User: The target is a molecular chaperone from Lelliottia.

Target sequence: MNKMNKSFPVLALFCSFTAHAGIVINGTRFVFPEAAESLTVDMNNTATTDFLVQTKISPLQGNTIFVATPPLMMVGGGHAGKIRIIRTGGILPADRESLFYLTIAAIPAGRPEANSLQIAVKSRMKLFYRPVGLNEGADLAYQKLQWEMNDGALQVSNPTPYFVTLSQLKINDQPVEQRNMVAPFSSLKVPGCHESASCQVQWQSLNDYAALMPVRKTSVARSHPNLLPQQKEKTREDER

Starting minibinder: MSKILIEIEFIGDPVLTVRIIKNGKEIKYRLRLKEDKPNVFVFKDADGNTFTIEVTSPQLITVKYKKKKK

Predicted complex (target, then binder):
């Protein structure tokens, strides 16, 4: 009989308990193309216990636009599960993406034992509706973001029909902790660039698979001397 | 004796909500995920037990529970 032969080190001298979320969803961002009849979301139960999986799509408007089916299902331990997202109606803009949220709640099935630990995970993921004609170009849209100083604050504008997630954002080499998403044809203010004469902006974005795209950077002047009512002081239009 | 239910909800990217429910008593935390650092969060329940939550991705969340030792 060998000593270190078989079941070797049992782990856990330190943890009284280690657990995983039992349901692993295949994907973190989802695209529903206009031409599609449905979208499939795959999952696996990596635990030995069964899970009840509840799925919802939001926002819920008066008219239901997307539904998930089945809205409630049991996924046995070690088994796979599959849901379908179906467009049931409604009118969405043809010239831009629309944003929905897919929420999947995985709830342990069965009665909990005394002193047991049950873990329920609710994942809320982005679901982008993408009109025909916009199937190409989403992953490069972040290159078209426009940065400017507006009313003393740094502002980013998205001139594209796509939602653009700002990732790895730095202003004058200082990380901006919040990850923002700029809606199609929209602008938002970005913290940073206080008191600086100019701002170096560096950013990335995520593609449809949540992978980082290459770095982009630009410089933004805090103020432009020709148009600011400043020490130029002769804020006179008569200058040439 | 006691049922511990940990509910983890992602509320907007990058915000995460953690609910710890024990004996009907709920403690709720709202957490912001960071891009450049591991997302590891440590909590204590009302009895001093420790929960460690590591968020590797929305699909992969590791939870450790450690009972308090006197």
């Amino acid at each position: 009989m060998n000593k270190m032969n078989k079941s070797f080190p049992v782990l856990a001298l330190f943890c009284s308990f280690t657990a995983h979320a039992g349901i692993v969803i295949n994907g973190t961002r989802f695209v529903f193309p206009e031409a599609a009849e449905s979208l499939t979301v795959d999952m696996n139960n990596t635990a030995t216990t069964d899970f009840l999986v509840q799925t919802k799509i939001s926002p819920l408007q008066g008219n239901t636009i997307f539904v998930a089916t089945p809205p409630l299902m049991m996924v046995g331990g070690g088994h796979a599960g599959k849901i379908r997202i179906i467009r049931t109606g409604g009118i969405l803009p043809a010239d831009r993406e629309s944003l929905f949220y897919l929420t999947i709640a995985a709830i342990p099935a069965g009665r909990p034992e005394a002193n047991s630990l049950q873990i329920a995970v609710k994942s809320r993921m982005k679901l982008f509706y993408r009109p025909v004609g916009l199937n190409e170009g989403a992953d490069l849209a972040y290159q078209k973001l426009q940065w400017e100083m507006n009313d003393g604050a740094l502002q980013v504008s998205n001139p594209t029909p796509y939602f653009v997630t700002l990732s790895q954002l730095k202003i004058n080499d200082q990380p901006v902790e919040q990850r923002n998403m700029v809606a199609p044809f929209s602008s938002l203010k970005v913290p940073g660039c206080h008191e600086s004469a100019s701002c170096q902006v560096q950013w990335q974005s995520l593609n449809d698979y949540a992978a980082l795209m290459p770095v982009r950077k630009t410089s933004v002047a805090r103020s432009h001397p020709n148009l600011l009512p400043q020490q130029k002081e002769k804020t006179r239009e008569d200058e040439r | 004796m006691s049922k511990i239910l940990i509910e983890i909800e992602f509320i907007g990217d990058p915000v995460l909500t953690v609910r710890i429910i024990k004996n009907g008593k709920e403690i709720k935390y709202r957490l912001r995920l960071k891009e450049d650092k591991p997302n590891v969060f440590v909590f204590k329940d009302a009895d001093g037990n420790t929960f460690t939550i590591e968020v590797t991705s929305p699909q992969l969340i590791t939870v450790k529970y450690k009972k308090k030792k006197k």

All structures and binding changes here are predicted rather than measured. What is the expected binding outcome of S2I, I6V and Q59N?

Advisor: Probably improved binding, so this mutant becomes the running best. The binder's first strand slides along its partner strand: position 2 trades a backbone hydrogen bond with target N115 for bonds with S116 and Q118, and position 6 moves from target Q118 and A120 to A120 and K122. The new I2 also lies against target L117, a suitably greasy neighbour. The shorter N59 keeps the bond to target I25's backbone and leans on V24 and I25 instead of T28. No single substitution can be credited.

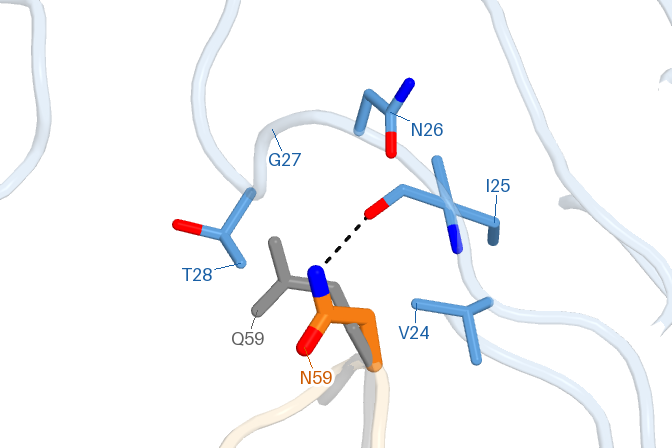
Q59N beside target V24, I25 and T28, with the old side chain gray, the new one orange and target residues blue. Here and below, any dashes link polar atoms that lie close in one sampled model; the text follows the consensus of the predictions, so the two can differ.

User: If L5F and E9P were made, would you call the result a stronger or weaker binder?

Advisor: Much weaker, by prediction, with no reliable placement on the target. In the first strand, L5 only grazes target A120, and E9 rests against target R124. Proline lacks a backbone NH and fits strands poorly, so E9P may distort the pairing, though L5F could contribute.

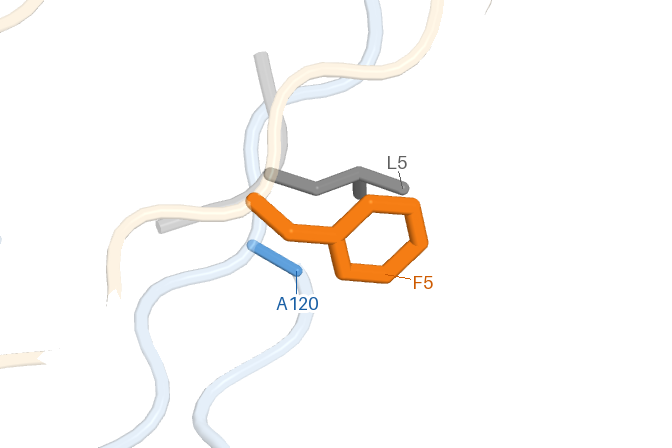
L5F beside target A120.

User: Predict the outcome of I2N and K69R on complex formation with the target.

Advisor: Complex formation is predicted to be strongly disfavoured, and no convincing arrangement emerges. K69, in the binder's tail, hardly reaches target L11, and arginine preserves its charge. I2N seems the likelier cause, putting a polar amide where isoleucine covers target L117.

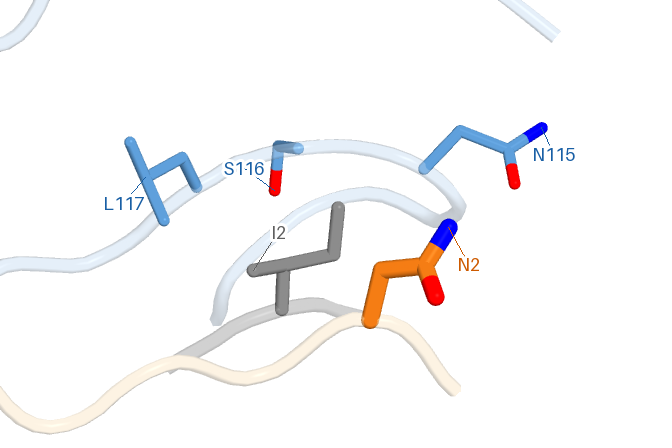
I2N beside target N115, S116 and L117.

User: True or false: relative to the running best, I8H, I11F and K34I would favour binding.

Advisor: False; they are predicted to disfavour it greatly, leaving the docking uncertain. In the first strand, I8 pairs with the backbone of target K122 and R124, and I11 nestles against target Y101 and R124. Loop residue K34 forms a salt bridge with target E177. Losing that charge or the strand-friendly isoleucines could each matter.

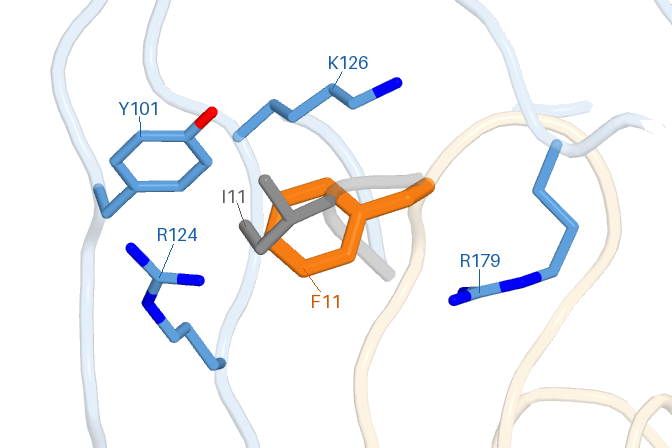
I11F among target Y101, R124, K126 and R179.

User: How is binding expected to respond to I4R and K66F?

Advisor: It probably diminishes, and the mutant has no dependable binding position. I4 sits against target L117 while its backbone pairs with Q118 and A120, so arginine would bring charge to a hydrophobic contact. That is a plausible cause, since K66, in the sixth strand, merely brushes target C15 and S16.

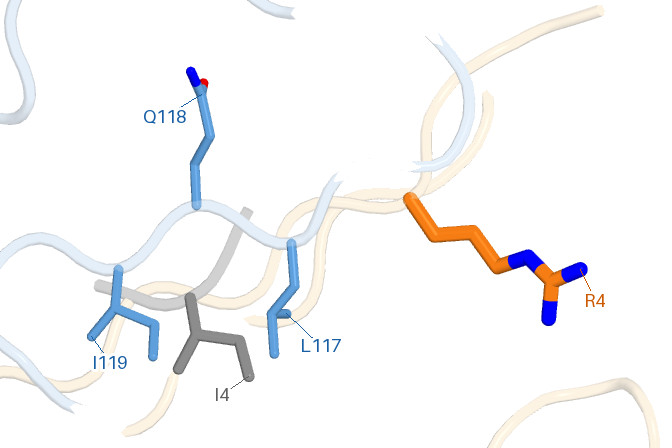
I4R laid onto the earlier design's pose, beside target L117, Q118 and I119.

User: Would E35P with I61L make a stronger or weaker binder?

Advisor: Stronger in the prediction, and this becomes the running best. Loop residue 35 gives up a salt bridge with target R179 and a bond to Q168's backbone, instead setting its ring against target Q168 and L212. In the sixth strand, position 61 leaves target V121 to contact A21 and pair with its backbone. Binder I8 now meets V121, and binder D13 hydrogen-bonds to target S167 and Q168. These gains may outweigh the lost bridge and loosened contacts at binder P58 and N59.

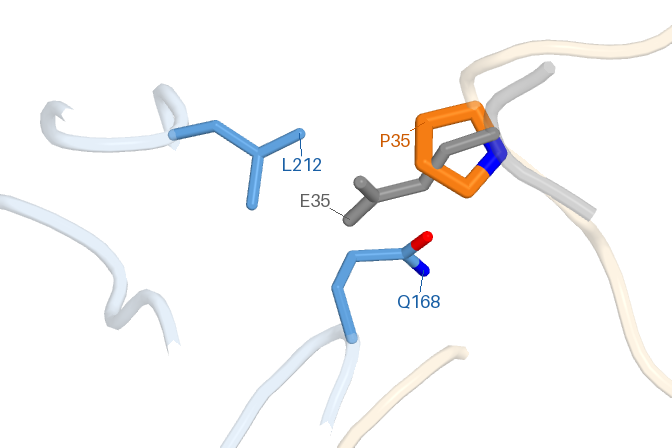
E35P near target Q168 and L212, with the old binder laid onto the new pose.

User: Predict the effect of M1S and T62S on complex formation.

Advisor: They are predicted to leave it about unaffected, so the running best stays. Terminal M1 contacts target P112 and Q118 and pairs with A114's backbone, whereas serine only skims E113 and S116. Position 62 loses its hydrogen bond to target H20 but still touches it. These interactions appear dispensable here.

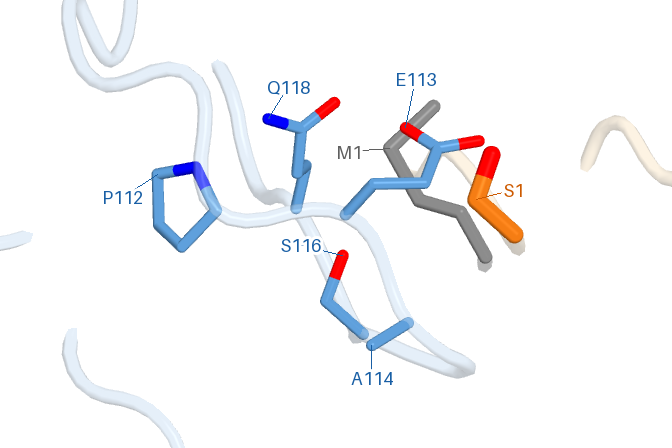
M1S near target P112, E113, A114, S116 and Q118.

User: True or false: V6A, F51M and L61R would favour binding.

Advisor: False; modelled binding is far poorer, and the binder repositions. Alanine at 6 loses valine's contact with target V121 and backbone bond to K122. R61 hydrogen-bonds to target S123 but abandons A21. Position 51, in the fifth strand, stays marginal, near target I119 instead of L117. Weakening both pairing strands together may explain the drop.

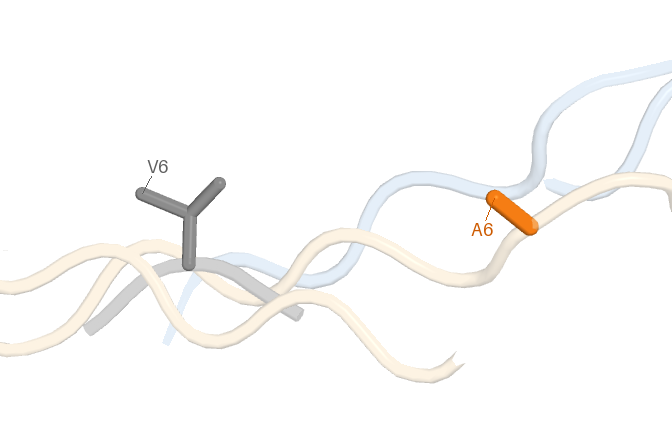
V6A, with the old binder laid onto the new pose and no target residue close enough to draw.

User: What binding outcome is expected from F10S, I11L and D13N?

Advisor: Probably greatly diminished binding. At the far end of the first strand, S10 keeps the backbone bond to target R124 but loses the ring's contact with T28 and M125. L11 gives up isoleucine's hold on target Y101 and K126, and neutral N13 loses the bonds to target S167 and Q168. This region seems important, though the individual costs cannot be separated.

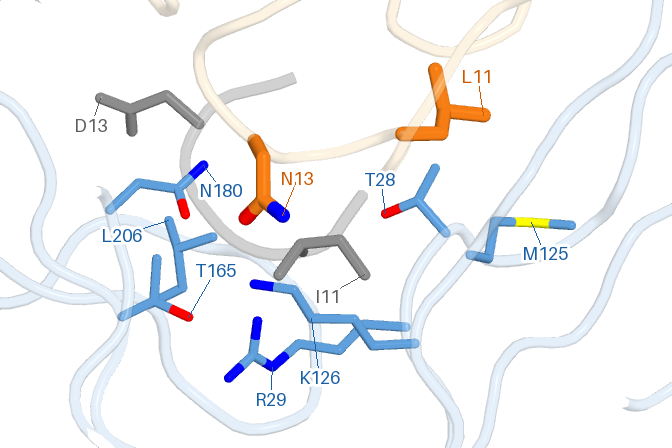
I11L and D13N near target M125, K126, T165 and N180, with the old binder laid onto the new pose.

User: With M1D and P58M, is the binder stronger or weaker?

Advisor: Stronger, as computed, making this the running best. D1 replaces methionine's contacts with hydrogen bonds to the backbone of target N115 and S116, a natural role for a carboxylate. In the loop, P58 scarcely reaches target T28, and M58 finds no lasting partner. Binder D36 gains contact with target L212 while binder I11 loses its side-chain contact with target K126, so the contacts explain the gain only partly.

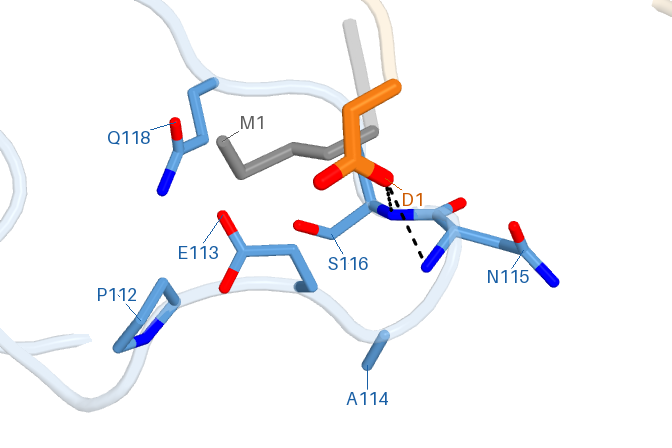
M1D beside target A114, N115 and S116.

User: Predict how F10W, K34L and L61R affect complex formation.

Advisor: It is predicted to be disfavoured. W10 retains phenylalanine's contacts with target T28, M125 and R124, and neither residue at 34 engages the target consistently. R61 exchanges the pairing with target A21 for a backbone bond to H20, and binder R32 loses a salt bridge with target E177. Both mutants carrying L61R lose the A21 pairing, which casts suspicion on arginine without isolating it.

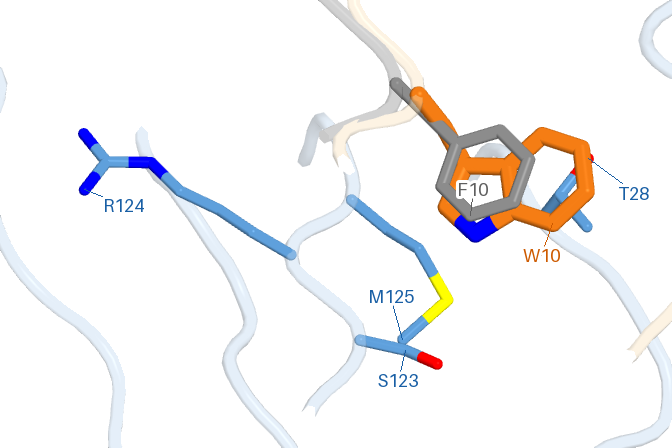
F10W beside target T28, S123, R124 and M125.

User: True or false: D1S, N59S and L61I would favour binding.

Advisor: False; they would disfavour it, according to the prediction. S1 loses the bonds to target N115 and S116, and S59 loses asparagine's bond to the backbone of target G27. I61 keeps the pairing with target A21 and adds contact with V121, so the serines, perhaps too short to bond here, look the likelier causes.

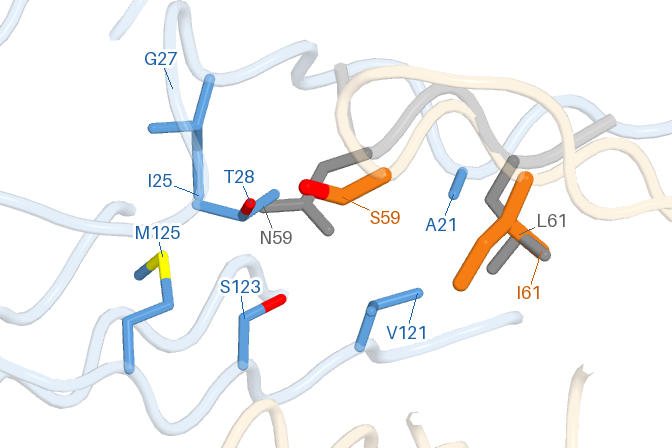
L61I and N59S near target A21, I25, G27 and V121.

User: What is the expected binding outcome of E7L, P14G and K69E?

Advisor: Probably improved binding, and the mutant becomes the running best. Direct contacts explain little: position 7 goes from grazing target K122 to grazing A120, G14 newly brushes target R179, and position 69 stays unengaged. However, the first strand slides back toward its starting alignment. Binder I2 leaves target L117 and Q118 for F17 and N115, and binder I4 releases target A120. A more flexible loop at glycine 14 might permit this, but that is untested.

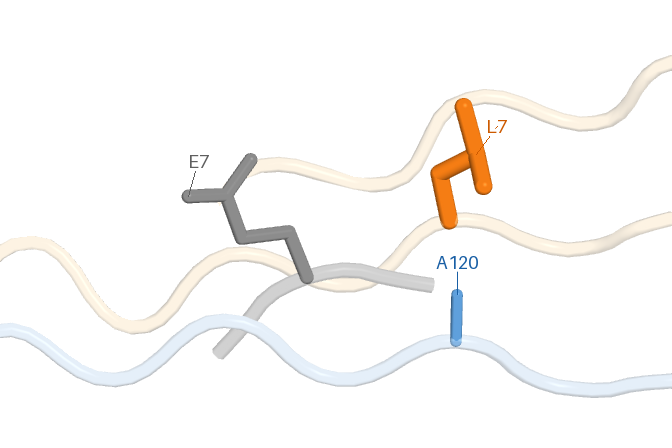
E7L near target A120, with the old binder laid onto the new pose.

User: Would you call a mutant with D1G, I4L and G14A stronger or weaker?

Advisor: Much weaker, by prediction. G1 retains only a faint touch of aspartate's contact with target A114. L4 keeps its backbone bonds and target L117 while adding F17, and A14 presses closer to target R179. Binder D13 leaves R179 for a salt bridge with target R29, and binder I11 loses its bond to target R124. The added methyl may rearrange this loop, but the contacts do not clearly explain so large a loss.

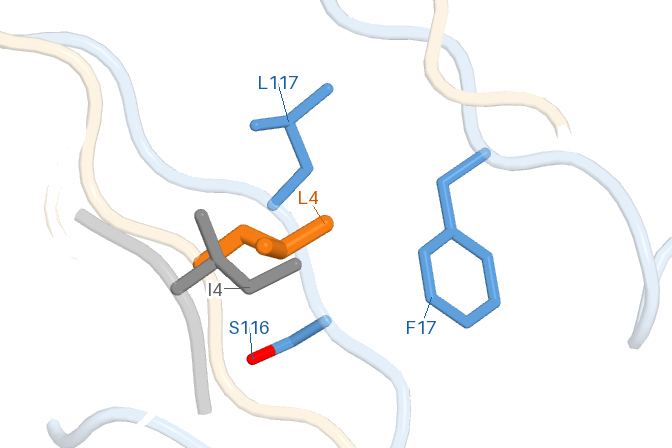
I4L beside target F17, S116 and L117.

User: Predict the outcome of V6I, I11D and T62H on complex formation.

Advisor: It is predicted to be strongly disfavoured. I6 keeps its pairing with target Q118 and A120 and adds L117, while H62 adds a hydrogen bond to target H20. But D11 loses the backbone bond to target R124, binder D13 leaves target R179, and binder R32 leaves target E177 and Q178. Aspartate, a poor strand former, may fray the strand's end.

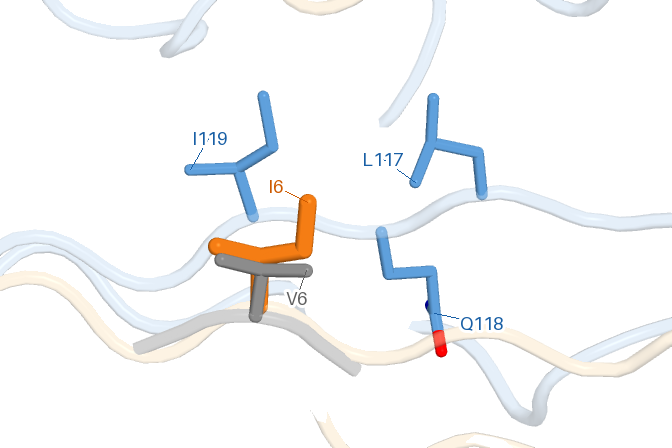
V6I beside target L117, Q118 and I119.

User: True or false: R30K and A46K would favour binding.

Advisor: False; predicted binding is essentially unaffected, so the running best stays. Neither position 30, in the third strand, nor position 46, in a loop, holds onto the target before or after, which probably explains their tolerance.

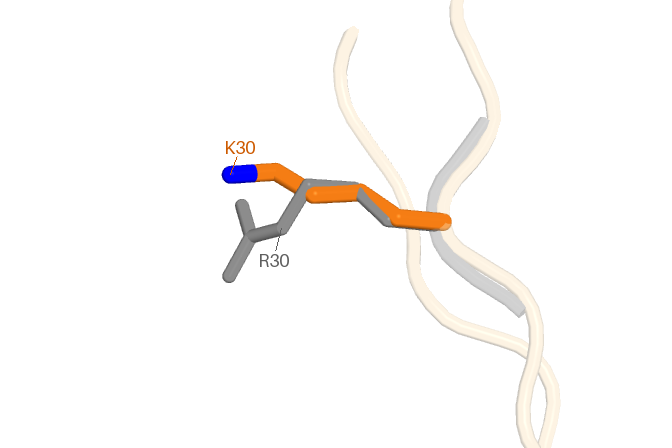
R30K, with no target residue close enough to draw.

User: Which design is best overall?

Advisor: The one carrying M1D, S2I, I6V, E7L, P14G, E35P, P58M, Q59N, I61L and K69E. Its predicted binding is far better than the start's, and its interface is modelled with confidence.

Final sequence: DIKILVLIEFIGDGVLTVRIIKNGKEIKYRLRLKPDKPNVFVFKDADGNTFTIEVTSMNLLTVKYKKKEK

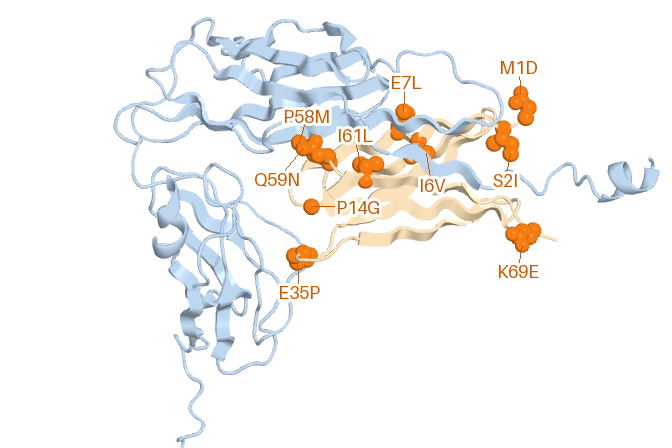
The whole final complex, with the target pale blue, the binder pale orange and side chains that differ from the start as orange spheres.

User: What does this target want from a binder?

Advisor: The predictions favour backbone pairing along two target strands. Binder positions 2, 4, 6, 8 and 10 follow target N115 to R124, while 61, 63, 65 and 67 pair with target A21, A19, F17 and C15.

Hydrophobic side chains suit this core: binder I2 and Y65 against target F17, I4 and V63 against L117, L61 against A21 and I119, and F10 against V121 and S123. Branched V6, I8 and I11 probably support the binder's first strand.

Around it, the favoured design has aspartate at 1, D13 bridging to target K126, P35 against target Q168, M58 against target I25 and M125, and N59 bonding to target I25's backbone. Binder positions 30 and 46 appear tolerant.

The predictions argue against proline within the first strand, polar or charged residues at 2, 4, 8, 11 and 61, and small ones at 6 and 10. Since substitutions come in groups, each of these preferences remains an inference.